# Mutating a minibinder against a DUF2958 protein

The target was a DUF2958 domain-containing protein.

Target sequence: METFELASLLVRQGSEEWPVSFERARLFVIQQYGTFSWYIELDGMQQEALLRRFAESLDIDVSVQAVTVGGKSLSGDGFFHPNPQKRAAAVRGQGELGGYH

Starting binder: MSKFEELKKVYKESGGEARKLRELLEGLSDIFSEKEIEFLTKSLSSFHGMAQAEKGEVSEEEIERELEEYIEETLARIERKREFKRRQ

Structure prediction before any mutation:
């Protein structure tokens, strides 16, 4: 498992986009037995309205654009899972992670 | 069987894998709409991914408690959406 600390994250859904504010964000890549998966953990989110929006919706498909603290640009599609009570969220990646290779 | 117990059974039988989750959830089409089944498939497979990352760091009992809380929150979200529709 490879871990990237994120410096920035942009989340998009349809014509809307949100730069995400967080205390810490990490992107994980898991490659085992010919499978590839990735996900993002977001902690210390201050955007209550963004978390509520996704918590009140069944439409959780998003695209993301991330920049790591090392300057690497990563992008992909996934499902946004908010946890407003913990001021946290996760993005479960679906398919390829652009910029990873 | 309650919706909670149905979803817990589906998660356990599928092993949290999206394809199997979808197959089993499609068998509950008398309880859940197609959009709700799509949402449940995404939600439960996402929980599985997060639970795999916690494996070995938290107890299996705590993962089970987390699963139950997640299913309750997921069902509450569906019920809130259904209630909103009934008021239109």
């Amino acid at each position: 498992m490879e871990t990237f600390e994120l410096a920035s994250l942009l989340v998009r859904q349809g014509s809307e986009e949100w730069p995400v504010s967080f205390e810490r964000a990490r992107l994980f890549v898991i490659q085992q037995y010919g499978t590839f998966s990735w996900y993002i953990e977001l902690d210390g989110m201050q955007q209550e309205a963004l978390l509520r929006r996704f918590a009140e919706s069944l439409d959780i498909d998003v695209s993301v654009q991330a920049v790591t603290v090392g300057g690497k640009s990563l992008s992909g599609d996934g499902f946004f899972h908010p946890n407003p009570q913990k001021r946290a969220a996760a993005v479960r990646g679906q398919g390829e992670l652009g910029g990873y290779h | 069987m309650s919706k909670f117990e149905e979803l817990k059974k589906v998660y356990k039988e599928s092993g949290g894998e999206a394809r199997k989750l979808r197959e089993l959830l499609e068998g509950l089409s008398d309880i859940f709409s197609e959009k709700e089944i799509e949402f449940l498939t995404k939600s439960l497979s996402s929980f599985h991914g997060m639970a795999q990352a916690e494996k070995g760091e938290v107890s299996e009992e705590e993962i089970e408690r987390e699963l139950e809380e997640y299913i309750e929150e997921t069902l509450a979200r569906i019920e809130r959406k259904r209630e909103f529709k009934r008021r239109q």

All structures and binding outcomes here were computed from a model's view of the interface, not measured.

## K42T

The starting binder served as the first reference, the best design so far against which a variant was compared. K42T replaced a lysine on its third helix with a short, branched threonine. The model could not place the starting binder reliably on the target, so the lysine's contacts were unknown. The predicted verdict was impaired binding. The variant's placement was also uncertain, leaving no structural explanation.

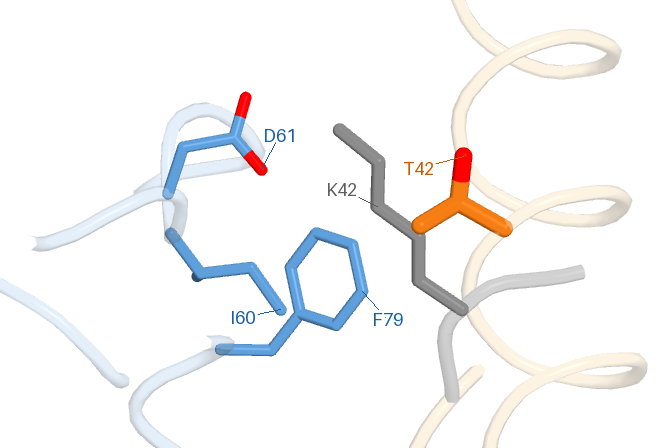
Binder mutation K42T, with the old side chain in gray, the new one in orange and target residues I60, D61 and F79 in blue. Only one of the repeated predictions is pictured each time, with dashes for its possible hydrogen bonds; only those that persist from model to model count as bonds in the text.

## K42Q

K42Q exchanged the same lysine for glutamine, keeping much of its length but removing its charge. Predicted affinity was compromised. This variant had no dependable binding position either, and the lysine stayed.

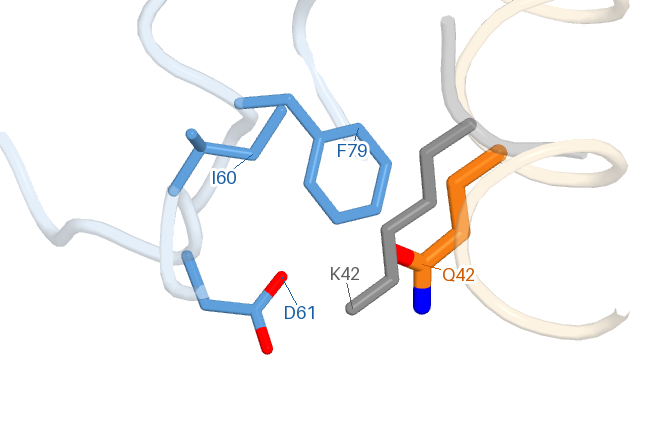
Binder mutation K42Q with target residues I60, D61 and F79.

## K42F

K42F put a nonpolar aromatic ring in the lysine's place. Relative to the reference, it weakened the modelled association. No contacts could be trusted, but the results for threonine, glutamine and phenylalanine together suggested that lysine's charge or shape mattered.

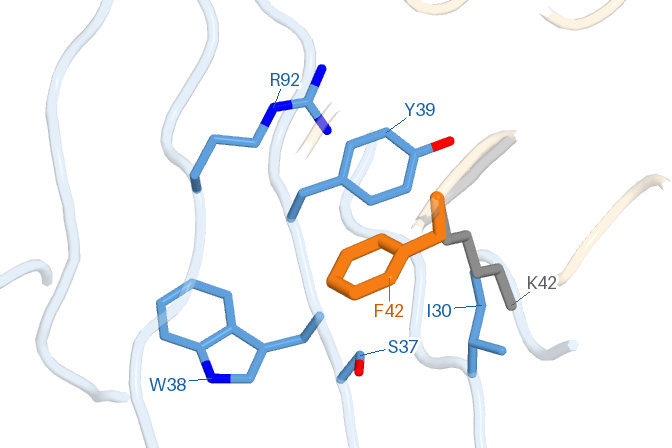
K42F, with the old binder laid onto the new pose, beside target residues I30, S37, W38, Y39 and R92.

## S46W

One turn along helix 3, S46W swapped a small serine, whose partners were likewise unknown, for a bulky tryptophan. Computed binding was lower. The complex remained too uncertain to show whether the added bulk or the missing hydroxyl was responsible.

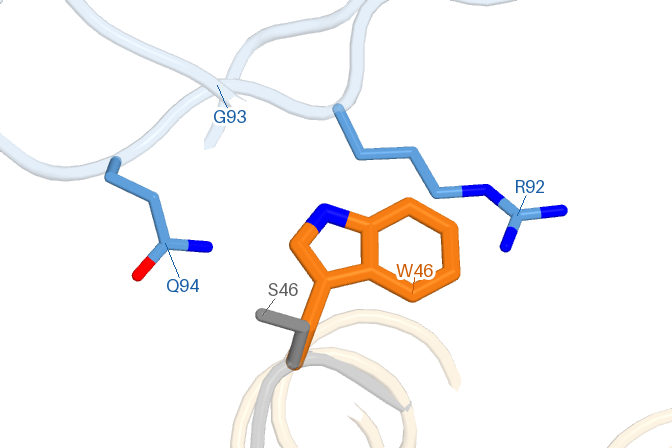
S46W, with the old binder superimposed on the new pose, beside target residues R92, G93 and Q94.

## S46L

S46L replaced that serine with leucine, a hydrophobic residue smaller than tryptophan. The prediction came out worse than for the reference. Again the model settled on no clear arrangement, although a preference for something small and polar would fit both substitutions.

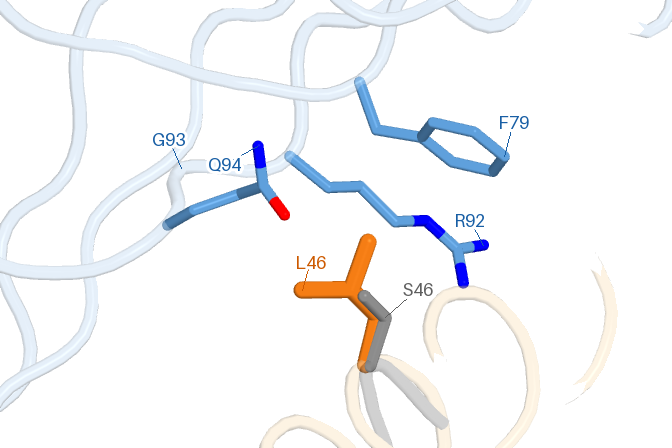
S46L, with the old binder laid onto the new pose, beside target residues F79, R92, G93 and Q94.

## Y70D

On helix 4, Y70D turned a large aromatic tyrosine into a short, negatively charged aspartate. The tyrosine had no contacts that could be assigned reliably. The model's verdict was improved binding, and the variant became the reference.

The binder now had an interpretable position, with its D70 forming a salt bridge to target R92. A carboxylate complements arginine in both charge and hydrogen bonding, so this pairing probably supplied an anchor that neutral tyrosine could not.

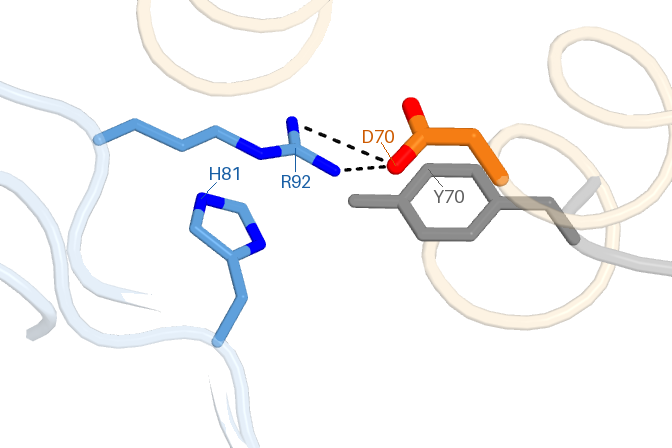
Binder mutation Y70D with target residues H81 and R92.

## S46D

S46D introduced an aspartate on helix 3. In the new reference, binder S46 rested against target F79 and R92 and made a hydrogen bond to that arginine. Predicted affinity was severely compromised.

The model could no longer place the binder with confidence. An acid near an arginine can look attractive, but a charged group is costly to strip of water, especially beside a nonpolar ring such as target F79. Serine probably suited this spot because it could hydrogen-bond in very little space, which would also fit the earlier results for tryptophan and leucine.

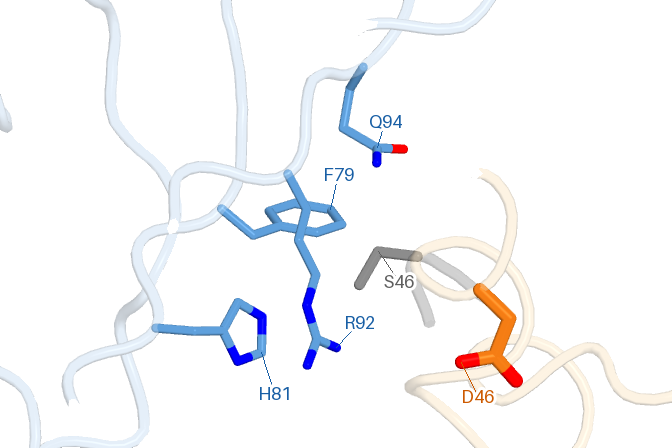
S46D, with the variant laid onto the earlier design's pose, beside target residues F79, H81, R92 and Q94.

## A53W

A53W greatly enlarged a helix 3 alanine that lay against target I30. Compared with the reference, the modelled association was essentially unaltered. The tryptophan kept the contact with I30 and also reached target M1 and Y39, but touching more surface brought no evident benefit. The reference kept its alanine.

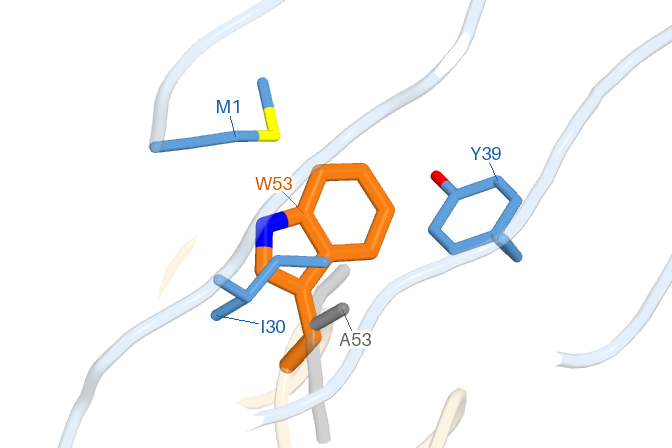
Binder mutation A53W with target residues M1, I30 and Y39.

## K81H

K81H placed a histidine on helix 4, where the binder's lysine had leaned on target L58. Predicted binding was higher, and the mutation was carried forward alongside Y70D.

The histidine touched the same leucine, so the contacts alone did not explain the gain. A compact, mostly neutral ring may have been a better neighbor for a hydrophobic side chain than a flexible, charged lysine.

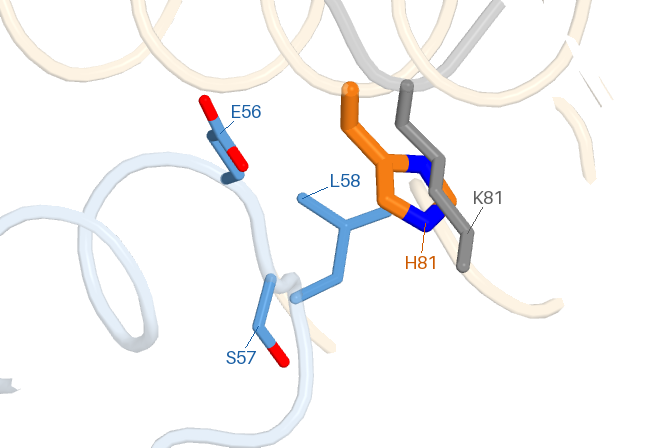
Binder mutation K81H with target residues E56, S57 and L58.

## R77Q

R77Q substituted a shorter, neutral glutamine for a helix 4 arginine that hydrogen-bonded to the target backbone at F54, S57 and F80. The variant was predicted to bind far better than the reference and took its place.

Glutamine kept the bonds to target F54 and S57 and gave up the one to F80. Further along the helix, binder H81 and F84 both gained contact with target E56. The smaller amide may have let helix 4 settle more closely against this stretch of the target, a fit worth more than the lost hydrogen bond.

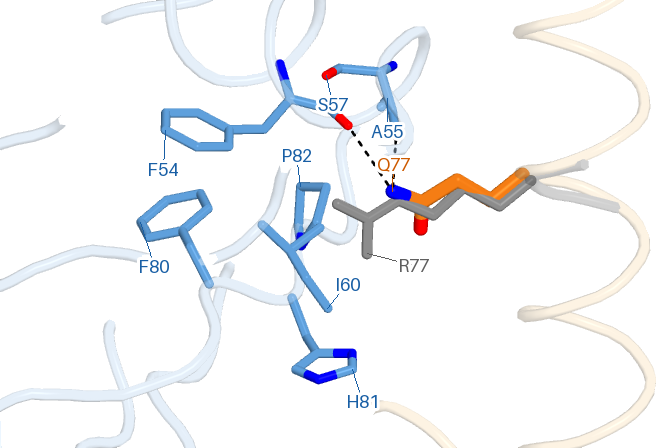
Binder mutation R77Q with nearby target residues including F54, A55, S57 and F80.

## G49N

G49N added a polar side chain at a helix 3 glycine that had no consistent contact with the target. The computed verdict was no appreciable change in binding. Asparagine found no lasting partner either, which probably explained the indifference, and it was not kept.

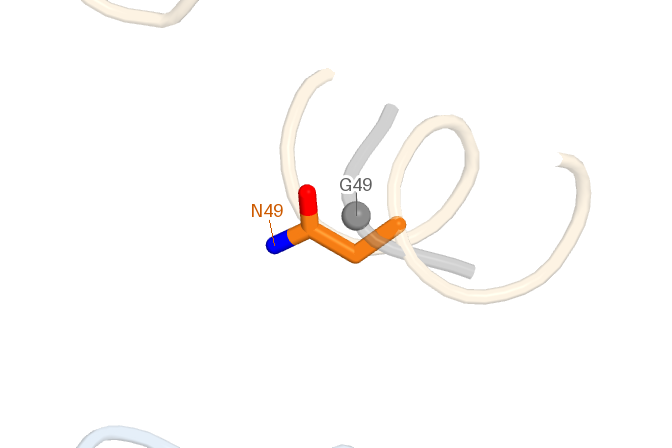
Binder mutation G49N, with no target residue near enough to be drawn.

## F47Q

F47Q traded a helix 3 phenylalanine, which only grazed target R92, for glutamine. Expected affinity stayed about the same. Glutamine brushed the arginine just as lightly, suggesting that the aromatic ring had contributed little to the interface. The reference was left as it was.

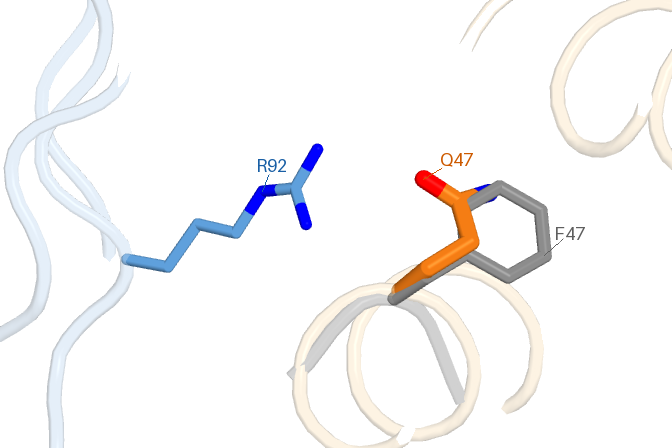
Binder mutation F47Q with target residue R92.

## K42Y

K42Y put tyrosine at a position whose contacts could now be read. In the reference, binder K42 lay against target D61 and F79 and formed a salt bridge with D61. The mutation greatly weakened the predicted association.

Tyrosine still touched target F79 but lost D61 altogether, and binder S46 lost its own contact with F79. Lysine had apparently been doing double duty, offering its hydrocarbon stem to the ring and its charged tip to the acid.

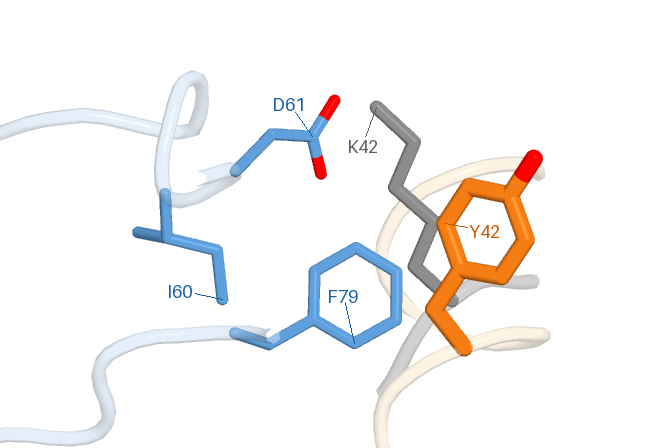
Binder mutation K42Y with target residues I60, D61 and F79.

## K42H

K42H set a smaller, polar ring in place of the lysine that spanned target D61 and F79. Modelled binding was much lower.

Histidine retained only the contact with F79. Elsewhere, binder S46 came away from target F79, and binder F84 from target E56. Being shorter than lysine and mostly uncharged at neutral pH, histidine was probably a poor partner for the aspartate.

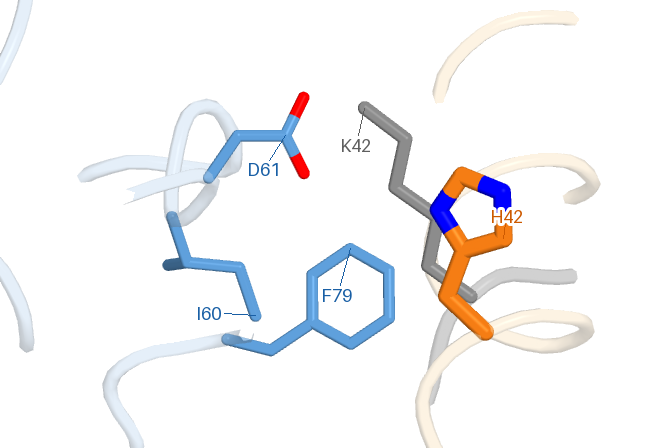
Binder mutation K42H with target residues I60, D61 and F79.

## K42R

K42R preserved the positive charge of the lysine that paired with target D61 and lay on F79. The prediction was far worse than for the reference, so lysine remained.

Arginine kept both the salt bridge and the F79 contact, though it no longer packed against D61. That modest difference did not readily account for so large a drop. Its broad, flat head may have fitted less well than lysine's compact tip. Across all the substitutions here, the position seemed to need lysine's shape as well as its charge.

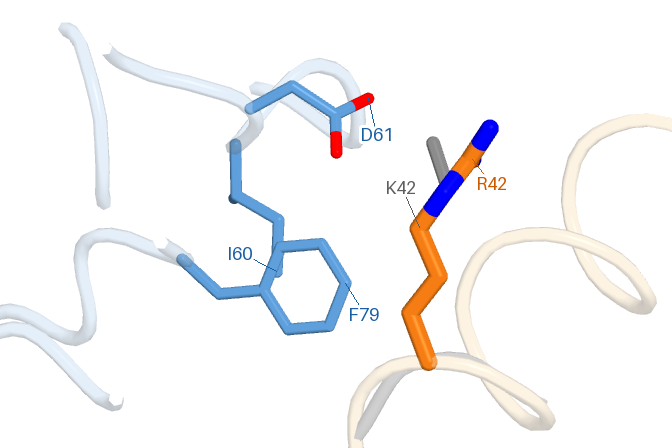
Binder mutation K42R with target residues I60, D61 and F79.

## F39I

F39I exchanged one hydrophobic residue for another on helix 3, where phenylalanine sat against target L58 and I60. The predicted verdict was a large impairment of binding.

Isoleucine touched the same target residues, while binder H81 lost contact with target S57 and gained a hydrogen bond to the backbone of target E56. These shifts offered no clear explanation. Possibly the flat ring covered the hydrophobic patch more fully than a shorter, branched side chain could.

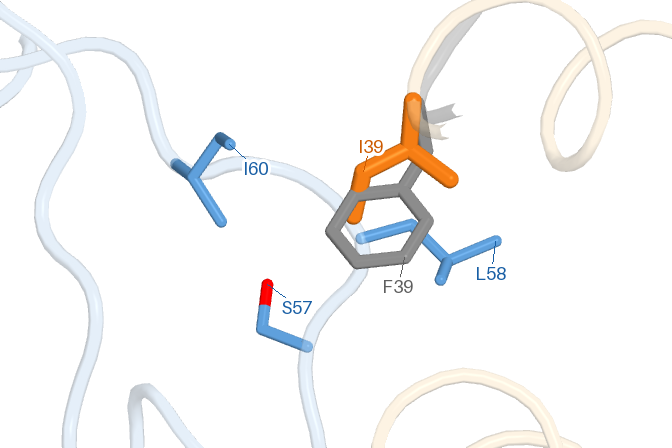
Binder mutation F39I with target residues S57, L58 and I60.

## H81I

H81I replaced the helix 4 histidine, by now in contact with target E56, S57 and L58, with isoleucine. Computed affinity fell sharply, and the histidine was retained.

Isoleucine kept those contacts, but its neighbors lost theirs. Binder R80 no longer packed against target A55 or hydrogen-bonded to its backbone, and binder F84 parted from target E56. The branched side chain may have disturbed how the helix sat. Since histidine had also outranked lysine, its flat, polar ring seemed to matter more than hydrophobicity alone.

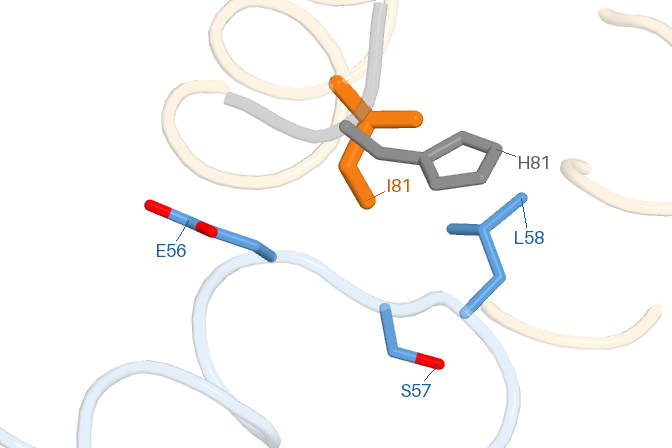
Binder mutation H81I with target residues E56, S57 and L58.

## E54R

E54R reversed the charge of a helix 3 glutamate that made no persistent contact with the target. Relative to the reference, it strengthened the predicted association, and it was kept.

The arginine only skimmed target I30 and Y39. On helix 4, binder H81 gained a hydrogen bond to the backbone of target E56 while losing its packing against E56 and S57. The contacts left the cause unclear, though a more favorable charge balance or a small shift in the binder's seating could have contributed.

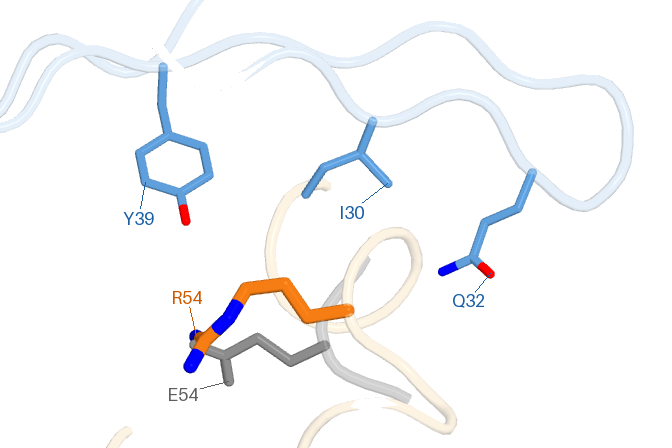
Binder mutation E54R with target residues I30, Q32 and Y39.

## E54R/Y70D/R77Q/K81H

The best design overall combined E54R/Y70D/R77Q/K81H. It was predicted to bind far better than the starting binder, and its interface was modelled with confidence.

Final binder: MSKFEELKKVYKESGGEARKLRELLEGLSDIFSEKEIEFLTKSLSSFHGMAQARKGEVSEEEIERELEEDIEETLAQIERHREFKRRQ

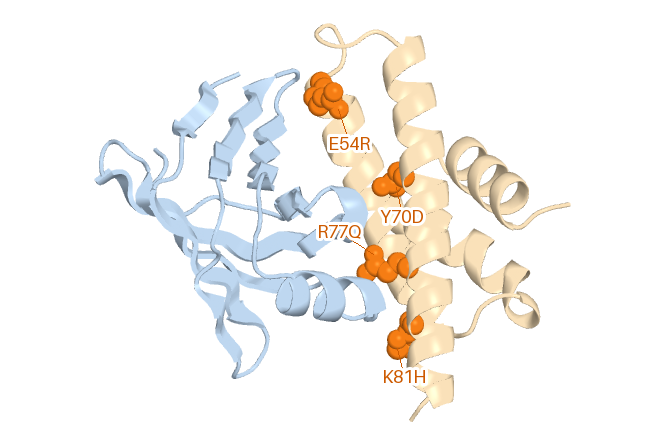
The whole final complex, with the target in pale blue, the binder in pale orange and the side chains that differ from the start as orange spheres.

## What the predictions favored

Binder helices 3 and 4 carried the interface. On helix 3, the predictions favored phenylalanine at 39 over target L58 and I60, lysine at 42 to pair with target D61 while lying against I60 and F79, and a small serine at 46 to touch target F79 and hydrogen-bond to R92. Alanine sufficed at 53 beside target I30, and arginine was preferred to glutamate at 54. Binder K35 and E36 also met target L58, S43 met target R92, and M50 met target Y39 and R92, but these positions were never varied.

On helix 4, the model favored aspartate at 70 for a salt bridge to target R92, a neutral amide at 77 for the target backbone at F54 and S57, and histidine at 81 against target E56 and L58. Binder R80 and F84 completed this patch around target A55 and E56.

The predictions argued against larger or acidic residues at binder position 46, isoleucine at 39 or 81, and every replacement tried for K42, even arginine. They gave no reward for extra bulk at 53 or for polar swaps at 47 and 49. Overall, they favored side chains matched to the target in shape as well as chemistry, since keeping a charge or a hydrophobic contact was not enough to preserve predicted binding.